# Side-chain changes in a nanobody against a bacterial thioredoxin family protein

Target, a bacterial thioredoxin family protein: MDNKLKISTLEELEIILSSQKAVLLYFSTTSCNVGEALEPKIIALINSSFPKISFYSIDINFSPDIAAKFSAFVEPTILVFFEGKETIRKSRNISVFELQETIQRLYNLIFE

Starting nanobody, numbered sequentially along the chain: QVQLVESGGGLAKPGGSLRLSCVATGTLSRIVSMGWYRQAPGKDRELVAEIYSNGGARYADSVKGRFTISRDDAKNAVYLQMSDLKSEDTAVYYCNIFQLRDGGPVYRPIDYWGQGTRVTVSS

Predicted structure:
């Protein structure tokens, strides 16, 4: 498994959010079957439709301080940041189609 | 708080034209897009046309080539020019403004909706 997409510390995350215009954070654990099934679909969505969004995953058990900072303990939770600001929040039963539609309208604004 | 006032609906014959207008008043944040949706009886609300802040527009397939969306930023207005009207265009048309409010540590994406204006296309 390529670990380049994982974030484990708040310091690392703050650098990413301050330096990258669009970031998607995927909060889950390896014990969450819904999170394991959904994550590849989200990566595929980003790669195919939103290549300017950077994807990162966060394991809630390994990084509870990150989860606490964003109140992201519900599995799975997706946060999308634009211009360093939390803009989209989806949890639990996440529709890939609804997420794609919400991201698309904001992506068009940010990246014109 | 934002209020949307629609006008221009009414009765048209097949092949006819109508122009819908929508003016936003109140405190506006960064506008992402302005648009028109419609809802026919017994159907879900559907996108008709949407225009983004950069001027790019998208249309439902059923209206491409017949409807044109435009905006007037000085008036905070969005327009839908409807031409070659068909009976299947009969619906209540809703104005939408999608804006991005800067809430400090967060952005809040917010949709505002008008009350709707009825368009009826019949012989």
């Amino acid at each position: 498994m390529d670990n380049k997409l994982k974030i484990s510390t708040l310091e690392e995350l703050e650098i990413i959010l301050s330096s990258q215009k669009a970031v998607l954070l995927y909060f889950s654990t390896t014990s969450c079957n819904v999170g394991e099934a959904l994550e590849p679909k989200i990566i595929a969505l980003i790669n195919s439709s939103f290549p300017k969004i950077s994807f990162y995953s966060i394991d809630i058990n390994f990084s509870p301080d990150i989860a606490a900072k964003f109140s992201a303990f519900v599995e799975p939770t997706i946060l999308v940041f634009f211009e360093g600001k939390e803009t989209i929040r989806k949890s639990r039963n996440i529709s890939v189609f609804e997420l794609q539609e919400t991201i698309q309208r904001l992506y068009n604004l940010i990246f014109e | 708080q934002v209020q949307l006032v629609e006008s221009g609906g009414g009765l048209a014959k097949p092949g006819g034209s109508l122009r819908l207008s929508c003016v936003a008043t109140g405190t506006l944040s960064r506008i992402v897009s302005m648009g028109w949706y419609r809802q026919a009886p017994g159907k879900d609300r559907e996108l008709v046309a949407e225009i983004y802040s950069n001027g790019g527009a998208r249309y439902a397939d059923s209206v491409k080539g017949r409807f044109t969306i435009s905006r007037d930023d000085a008036k905070n207005a969005v327009y839908l020019q409807m031409s070659d009207l068909k009976s299947e265009d009969t619906a209540v048309y809703y104005c939408n403004i999608f804006q991005l409010r800067d809430g400090g540590p967060v952005y809040r994406p917010i949709d505002y909706w008008g009350q709707g204006t009825r368009v009826t296309v019949s012989s």

All structures and binding outcomes here are computed, reflecting how a predictive model judges each variant's interface, and none is measured.

## 1. F98W

Phe98, in the nanobody's CDR3, rests against the target's helical residues Arg105 and Leu106. Changing it to tryptophan is predicted to impair binding. The indole reaches the same two residues, but nanobody Asn96 loses its hydrogen bond to Arg105, so the extra bulk may disturb its neighbors without adding anything useful. The starting design remains the reference.

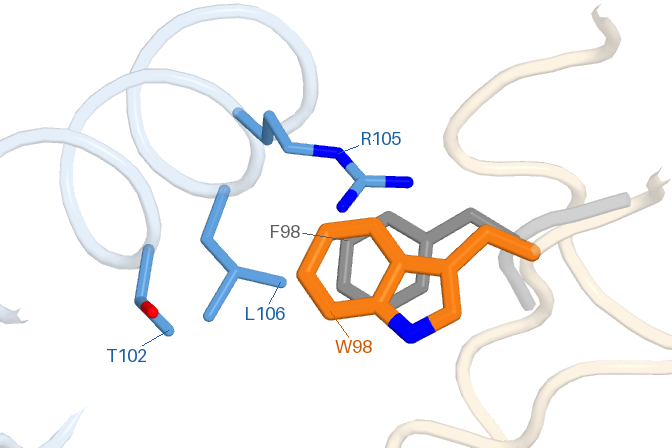
F98W beside target Thr102, Arg105 and Leu106, with the old side chain in gray, the new one in orange and target residues in blue. These views use one predicted model apiece and draw its polar contacts as dashes; the text counts only contacts that most of the models share.

## 2. R30N

Arg30 in CDR1 forms a salt bridge with target Glu83 and leans on target Leu109. With asparagine here, the modelled interaction gets much weaker. The nanobody can no longer be placed reliably, so there are no new contacts to inspect. Losing both the arginine's charge and its reach is a plausible cause.

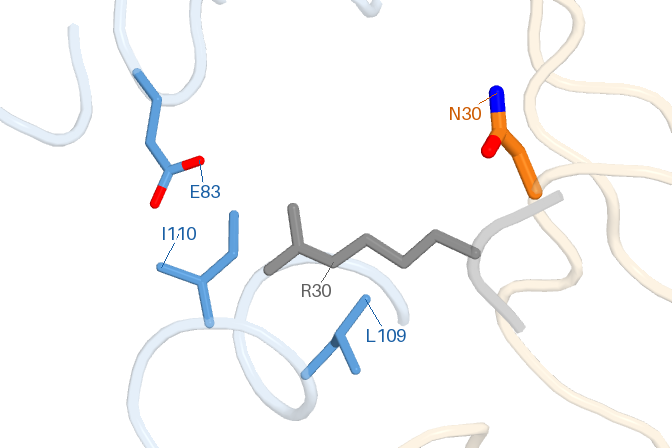
R30N with target Glu83, Leu109 and Ile110.

## 3. L100T

Leu100 in CDR3 makes a hydrophobic contact with target Leu106. Threonine in its place is computed to be highly unfavorable, and no dependable pose emerges. A shorter, partly polar side chain probably covers the target leucine poorly.

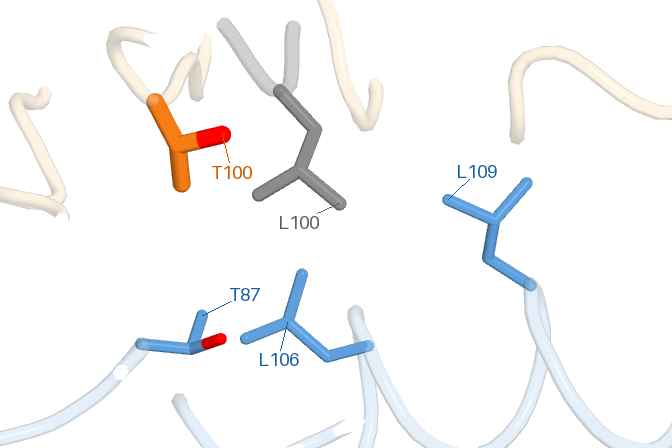
L100T near target Thr87, Leu106 and Leu109.

## 4. N54T

Asn54 in CDR2 lies against Glu112, at the target's C terminus. The change to threonine leaves predicted binding essentially unchanged. Thr54 touches the same glutamate, suggesting that either small polar residue serves in this setting. The reference keeps its asparagine.

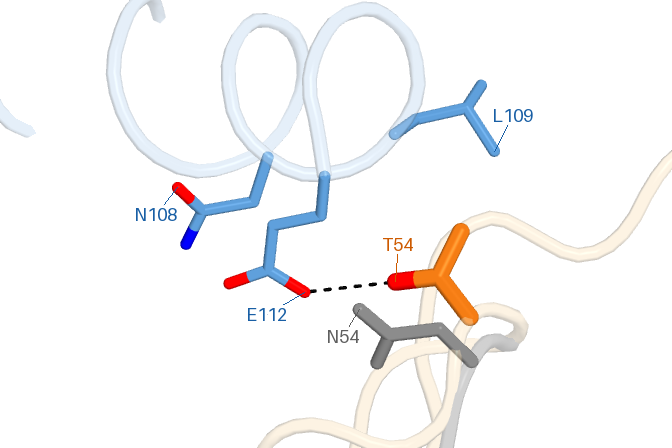
N54T alongside target Asn108, Leu109 and Glu112.

## 5. R30L+Y107F

Nanobody Arg30 contacts target Glu83 and Leu109. Tyr107 in CDR3 lies across target Glu83, Lys85 and Thr87, hydrogen-bonds to Glu83 and pairs its backbone with that of Glu86. The double variant is expected to be a weaker binder.

Leu30 finds no lasting partner, while Phe107 keeps the strand contacts but lets go of Glu83. New contacts from nanobody Val32 to target Leu106, and from nanobody Asn54 to target Leu109, do not compensate. Removing both polar partners of Glu83 is the likely cost, though the two changes cannot be separated.

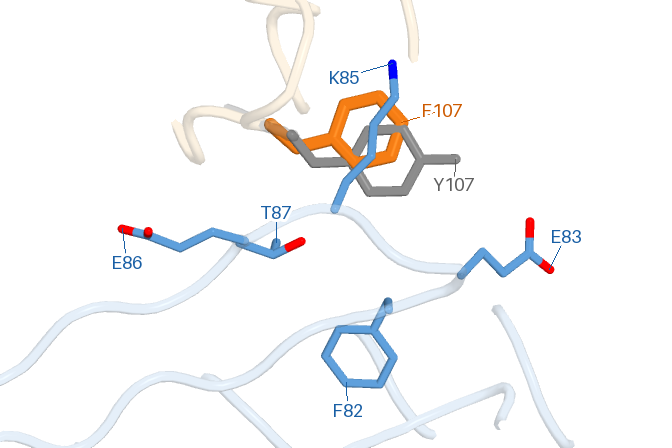
Y107F among target Phe82, Glu83, Lys85, Glu86 and Thr87.

## 6. I31T+S33N

Both CDR1 residues are peripheral, with Ile31 only grazing target Leu109 and Ser33 just reaching target Arg105. Together the changes are predicted to improve binding, and this variant becomes the reference.

Thr31, Asn33 and Phe98 of the nanobody now all meet Leu109, in place of Arg30 and Val32, and Arg30 also gives up its salt bridge to target Glu83. In CDR2, Tyr52 gains a contact with target Glu112 and Asn54 a hydrogen bond to it. The loops appear to settle better around the end of the helix, although neither change can be credited alone.

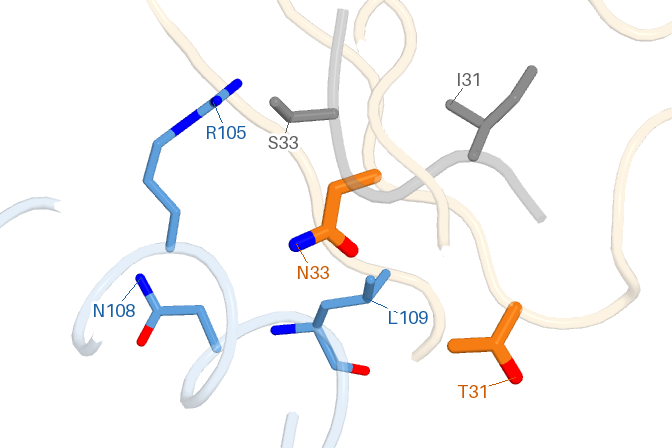
I31T+S33N with target Arg105, Asn108 and Leu109.

## 7. Y107N

In the new reference, nanobody Tyr107 covers target Phe82, Lys85 and Thr87 and retains its hydrogen bonds to Glu83 and the Glu86 backbone. Asparagine is predicted to diminish binding sharply, leaving the pose uncertain. It can form hydrogen bonds, but presumably cannot replace the broad ring that spans this surface.

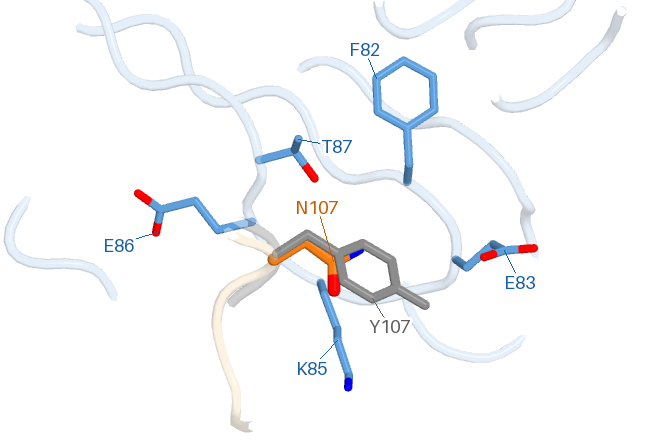
Y107N shown with target Phe82, Glu83, Lys85, Glu86 and Thr87.

## 8. F98Q+D111Y

Within CDR3, Phe98 sits on target Arg105, Leu106 and Leu109, and Asp111 forms a salt bridge with that arginine. Replacing both makes the modelled interaction far weaker. The nanobody adopts a different pose, with Gln98 and Tyr111 against target Ile43 and Asn47. The likeliest reading is that the original site no longer holds it once the ring and the charge are both gone.

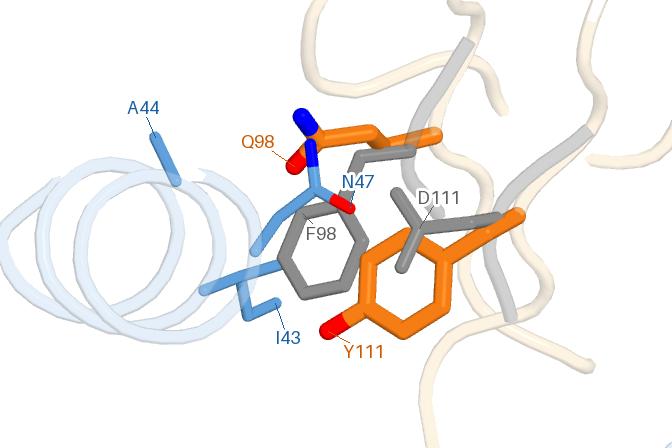
F98Q+D111Y near target Ile43, Ala44 and Asn47, with the old binder laid onto the variant's pose.

## 9. L100M+Y107H

Nanobody Leu100 touches target Leu106 and Leu109, while Tyr107 covers the target's strand and adjoining loop around Lys85. This pair of changes is computed to be strongly unfavorable, and the complex has no trustworthy geometry. A more flexible methionine and a smaller, more polar ring could each loosen the packing, but their shares are unknown.

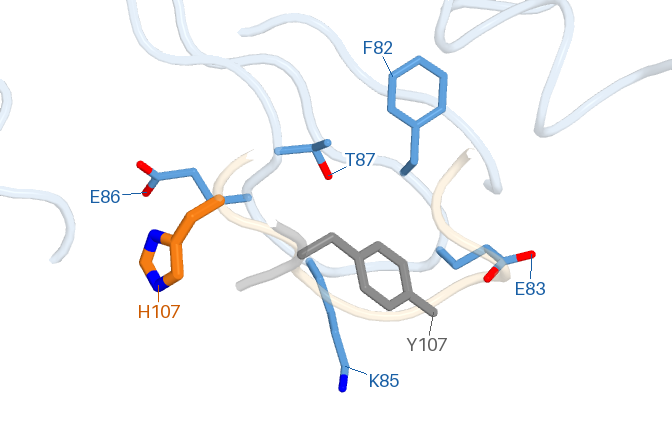
Y107H by target Phe82, Glu83, Lys85, Glu86 and Thr87, with the variant laid onto the reference pose.

## 10. D102G

Asp102 in CDR3 pairs with the positive charge of target Lys85. The glycine variant is expected to be a much weaker binder and cannot be positioned with confidence. Glycine removes the carboxylate and frees the backbone in a loop that already has Gly103 and Gly104, so both effects may contribute.

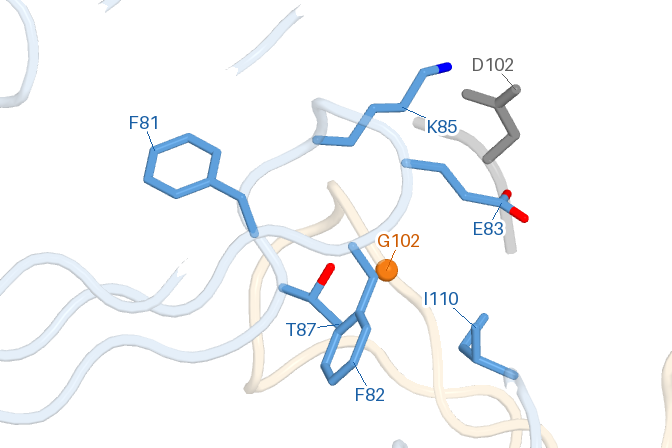
D102G near target Phe82, Glu83, Lys85 and Thr87, with the variant laid onto the reference pose.

## 11. D111I

Here nanobody Asp111, the salt-bridge partner of target Arg105, is changed on its own. Isoleucine is predicted to impair binding severely. It hardly reaches the arginine, and although nanobody Asn96 picks up a hydrogen bond to Arg105, Asn54 loses its bond to target Glu112. A hydrocarbon seems a poor substitute for an acid next to a guanidinium group.

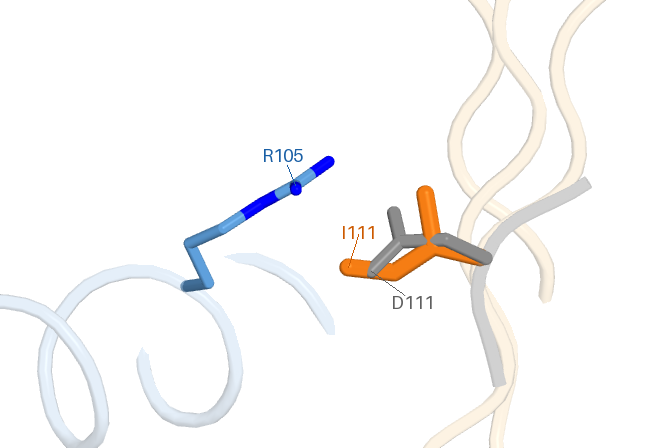
D111I and target Arg105.

## 12. N33D+P109I

Asn33 in CDR1 touches target Leu109, and Pro109 in CDR3 nestles against target Thr87 and Leu106. With both changed, the modelled interaction weakens greatly and no reliable pose remains. Aspartate may put an unwelcome charge beside a leucine, and losing proline may relax the shape of CDR3. Either could account for the result.

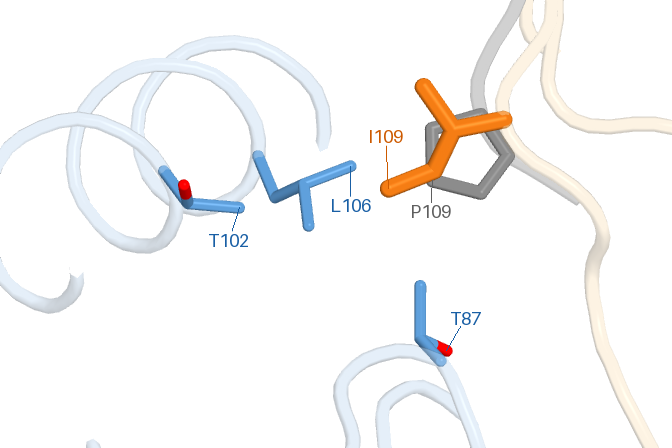
P109I with target Thr87, Thr102 and Leu106.

## 13. D111S

This change again removes the nanobody carboxylate that pairs with target Arg105. Serine is computed to be unfavorable, though less so than isoleucine. Ser111 still hydrogen-bonds to the arginine. That suggests an order of preference at this position: an opposite charge first, a neutral polar group next, and a hydrophobic group last.

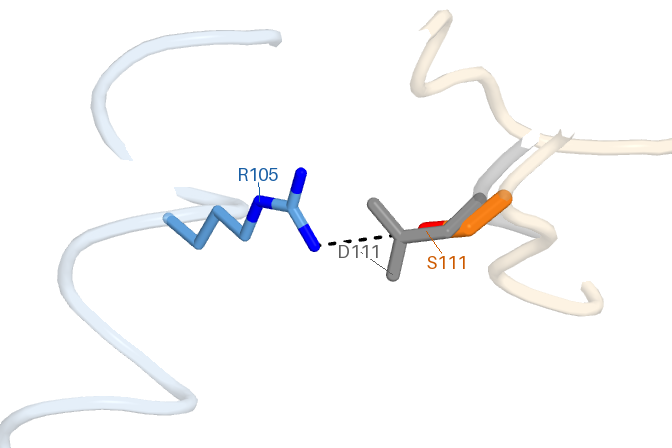
D111S beside target Arg105.

## 14. Y52F+F98Y

Tyr52 in CDR2 contacts target Asn108 and Glu112 and hydrogen-bonds to the former, while nanobody Phe98 lies on target Arg105, Leu106 and Leu109. Taking a hydroxyl from one ring and adding one to the other is predicted to diminish binding.

Phe52 keeps its packing without the hydrogen bond, and both Tyr98 and nanobody Pro109 lose touch with Leu106. These losses apparently outweigh new hydrogen bonds from nanobody Asn54 to the target's Glu112 backbone and from nanobody Asn96 to Arg105.

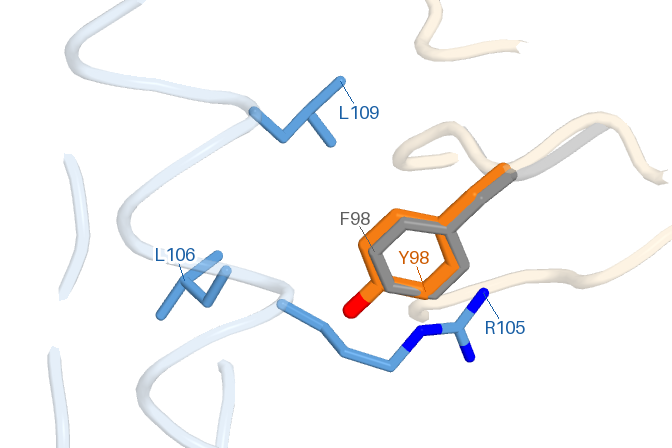
F98Y against target Arg105, Leu106 and Leu109.

## 15. V106T

Val106 in CDR3 rests on Glu86 of the target strand. Threonine is predicted to boost binding, and the change joins I31T+S33N in the reference. Thr106 keeps the same contact, and nanobody Asn54 gains a hydrogen bond to the backbone of target Glu112. A polar side chain of valine's shape may suit a glutamate neighbor better, but no new local bond explains the gain.

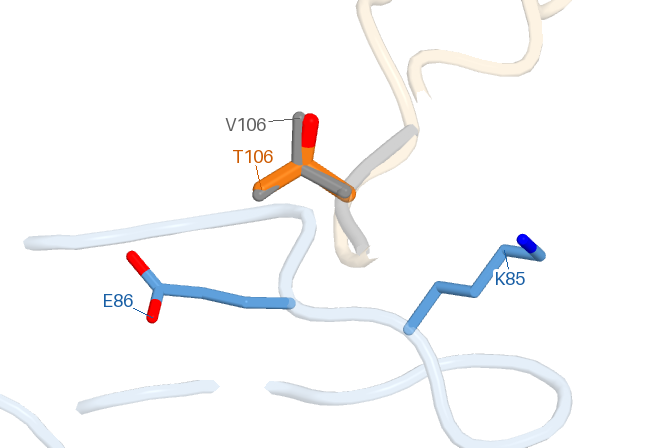
V106T next to target Lys85 and Glu86.

## 16. N96D+Y107Q

Asn96 in CDR3 only brushes target Arg105, whereas nanobody Tyr107 engages target Phe82, Glu83, Lys85, Glu86 and Thr87. The variant is expected to be a far weaker binder, with no well-defined pose. Loss of the aromatic ring would fit the Y107N result, but the effect of Asp96 alone is unknown.

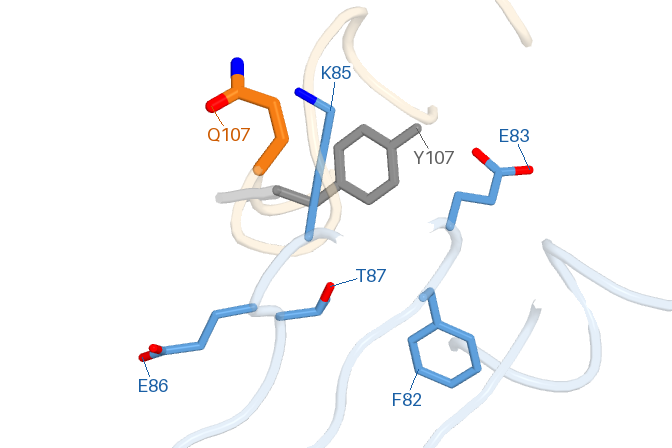
Y107Q with target Phe82, Glu83, Lys85, Glu86 and Thr87, the variant being laid onto the reference pose.

## 17. F98Y

Nanobody Phe98, still on target Arg105, Leu106 and Leu109, now receives a hydroxyl with Tyr52 left intact. The modelled interaction becomes much weaker.

Tyr98 again loses Leu106. Elsewhere, the nanobody loses hydrogen bonds from Asn54 to target Glu112 and from the Pro105 backbone to that of target Glu86, along with the packing of Asp102 against target Lys85. Taken with F98W, this suggests a snug site that fits a plain phenyl ring and tolerates additions poorly.

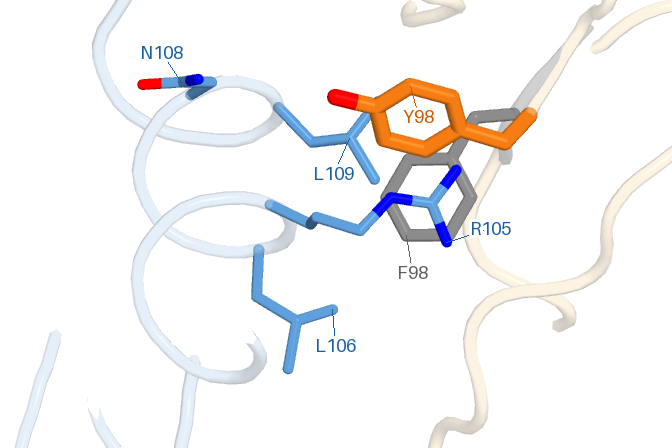
F98Y among target Arg105, Leu106, Asn108 and Leu109.

## 18. Q99T+G103L

In CDR3, Gln99 makes only glancing contact with target Leu109, and Gly103 has no consistent target partner. The combination is computed to be favorable and becomes the reference.

Neither new side chain engages the target more than its predecessor did. Nanobody Arg30 regains its salt bridge with target Glu83, however, while Thr31 comes away from Leu109. An indirect effect on loop shape is possible, but the contacts at the changed positions do not explain the result.

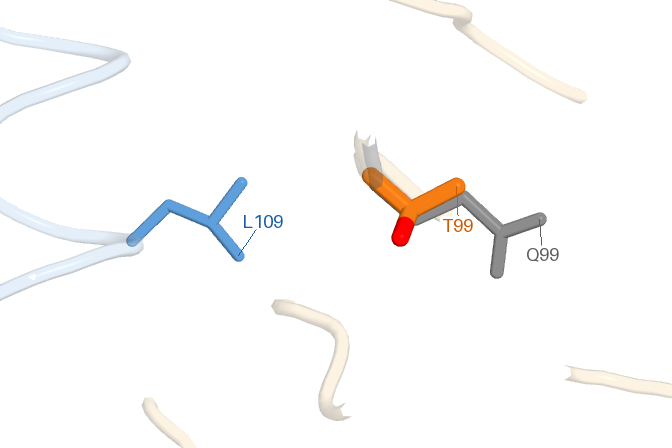
Q99T near target Leu109.

## The resulting design and what the target favors

The best design carries I31T+S33N+Q99T+G103L+V106T. Its interface is modelled with confidence, and it is expected to be a much stronger binder than the starting nanobody.

Final sequence: QVQLVESGGGLAKPGGSLRLSCVATGTLSRTVNMGWYRQAPGKDRELVAEIYSNGGARYADSVKGRFTISRDDAKNAVYLQMSDLKSEDTAVYYCNIFTLRDLGPTYRPIDYWGQGTRVTVSS

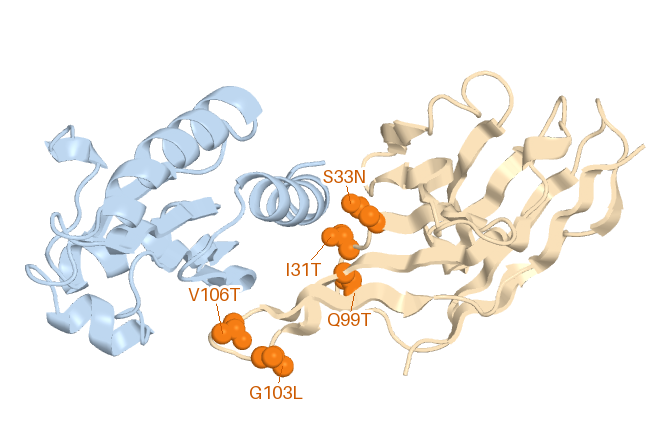
The whole final complex, with the target in pale blue, the nanobody in pale orange and side chains that differ from the start as orange spheres.

The predictions favor a CDR3 that spans the target's helix and neighboring strand. Target Leu106 and Leu109 are best covered by nonpolar side chains, namely the nanobody's Phe98 and Leu100, with Pro109 bridging from Leu106 to target Thr87. Along the strand, nanobody Tyr107 supplies a broad ring and a hydrogen bond to target Glu83, while the backbones of Pro105 and Tyr107 pair with target Glu86.

Around that core, the predictions favor complementary charges: nanobody Asp111 for target Arg105, Asp102 for Lys85, and Arg30 for Glu83, although that last bridge comes and goes. At the end of the helix, nanobody Asn33, Tyr52 and Asn54 cover target Asn108, Leu109 and Glu112.

The changes to avoid, on these predictions, are enlarging Phe98 or adding a hydroxyl to it, putting smaller polar residues in place of Leu100 or Tyr107, and removing the paired charges. The computed gains all come from the margins of the interface, so the favored approach is to preserve the core and vary the loop residues beside it.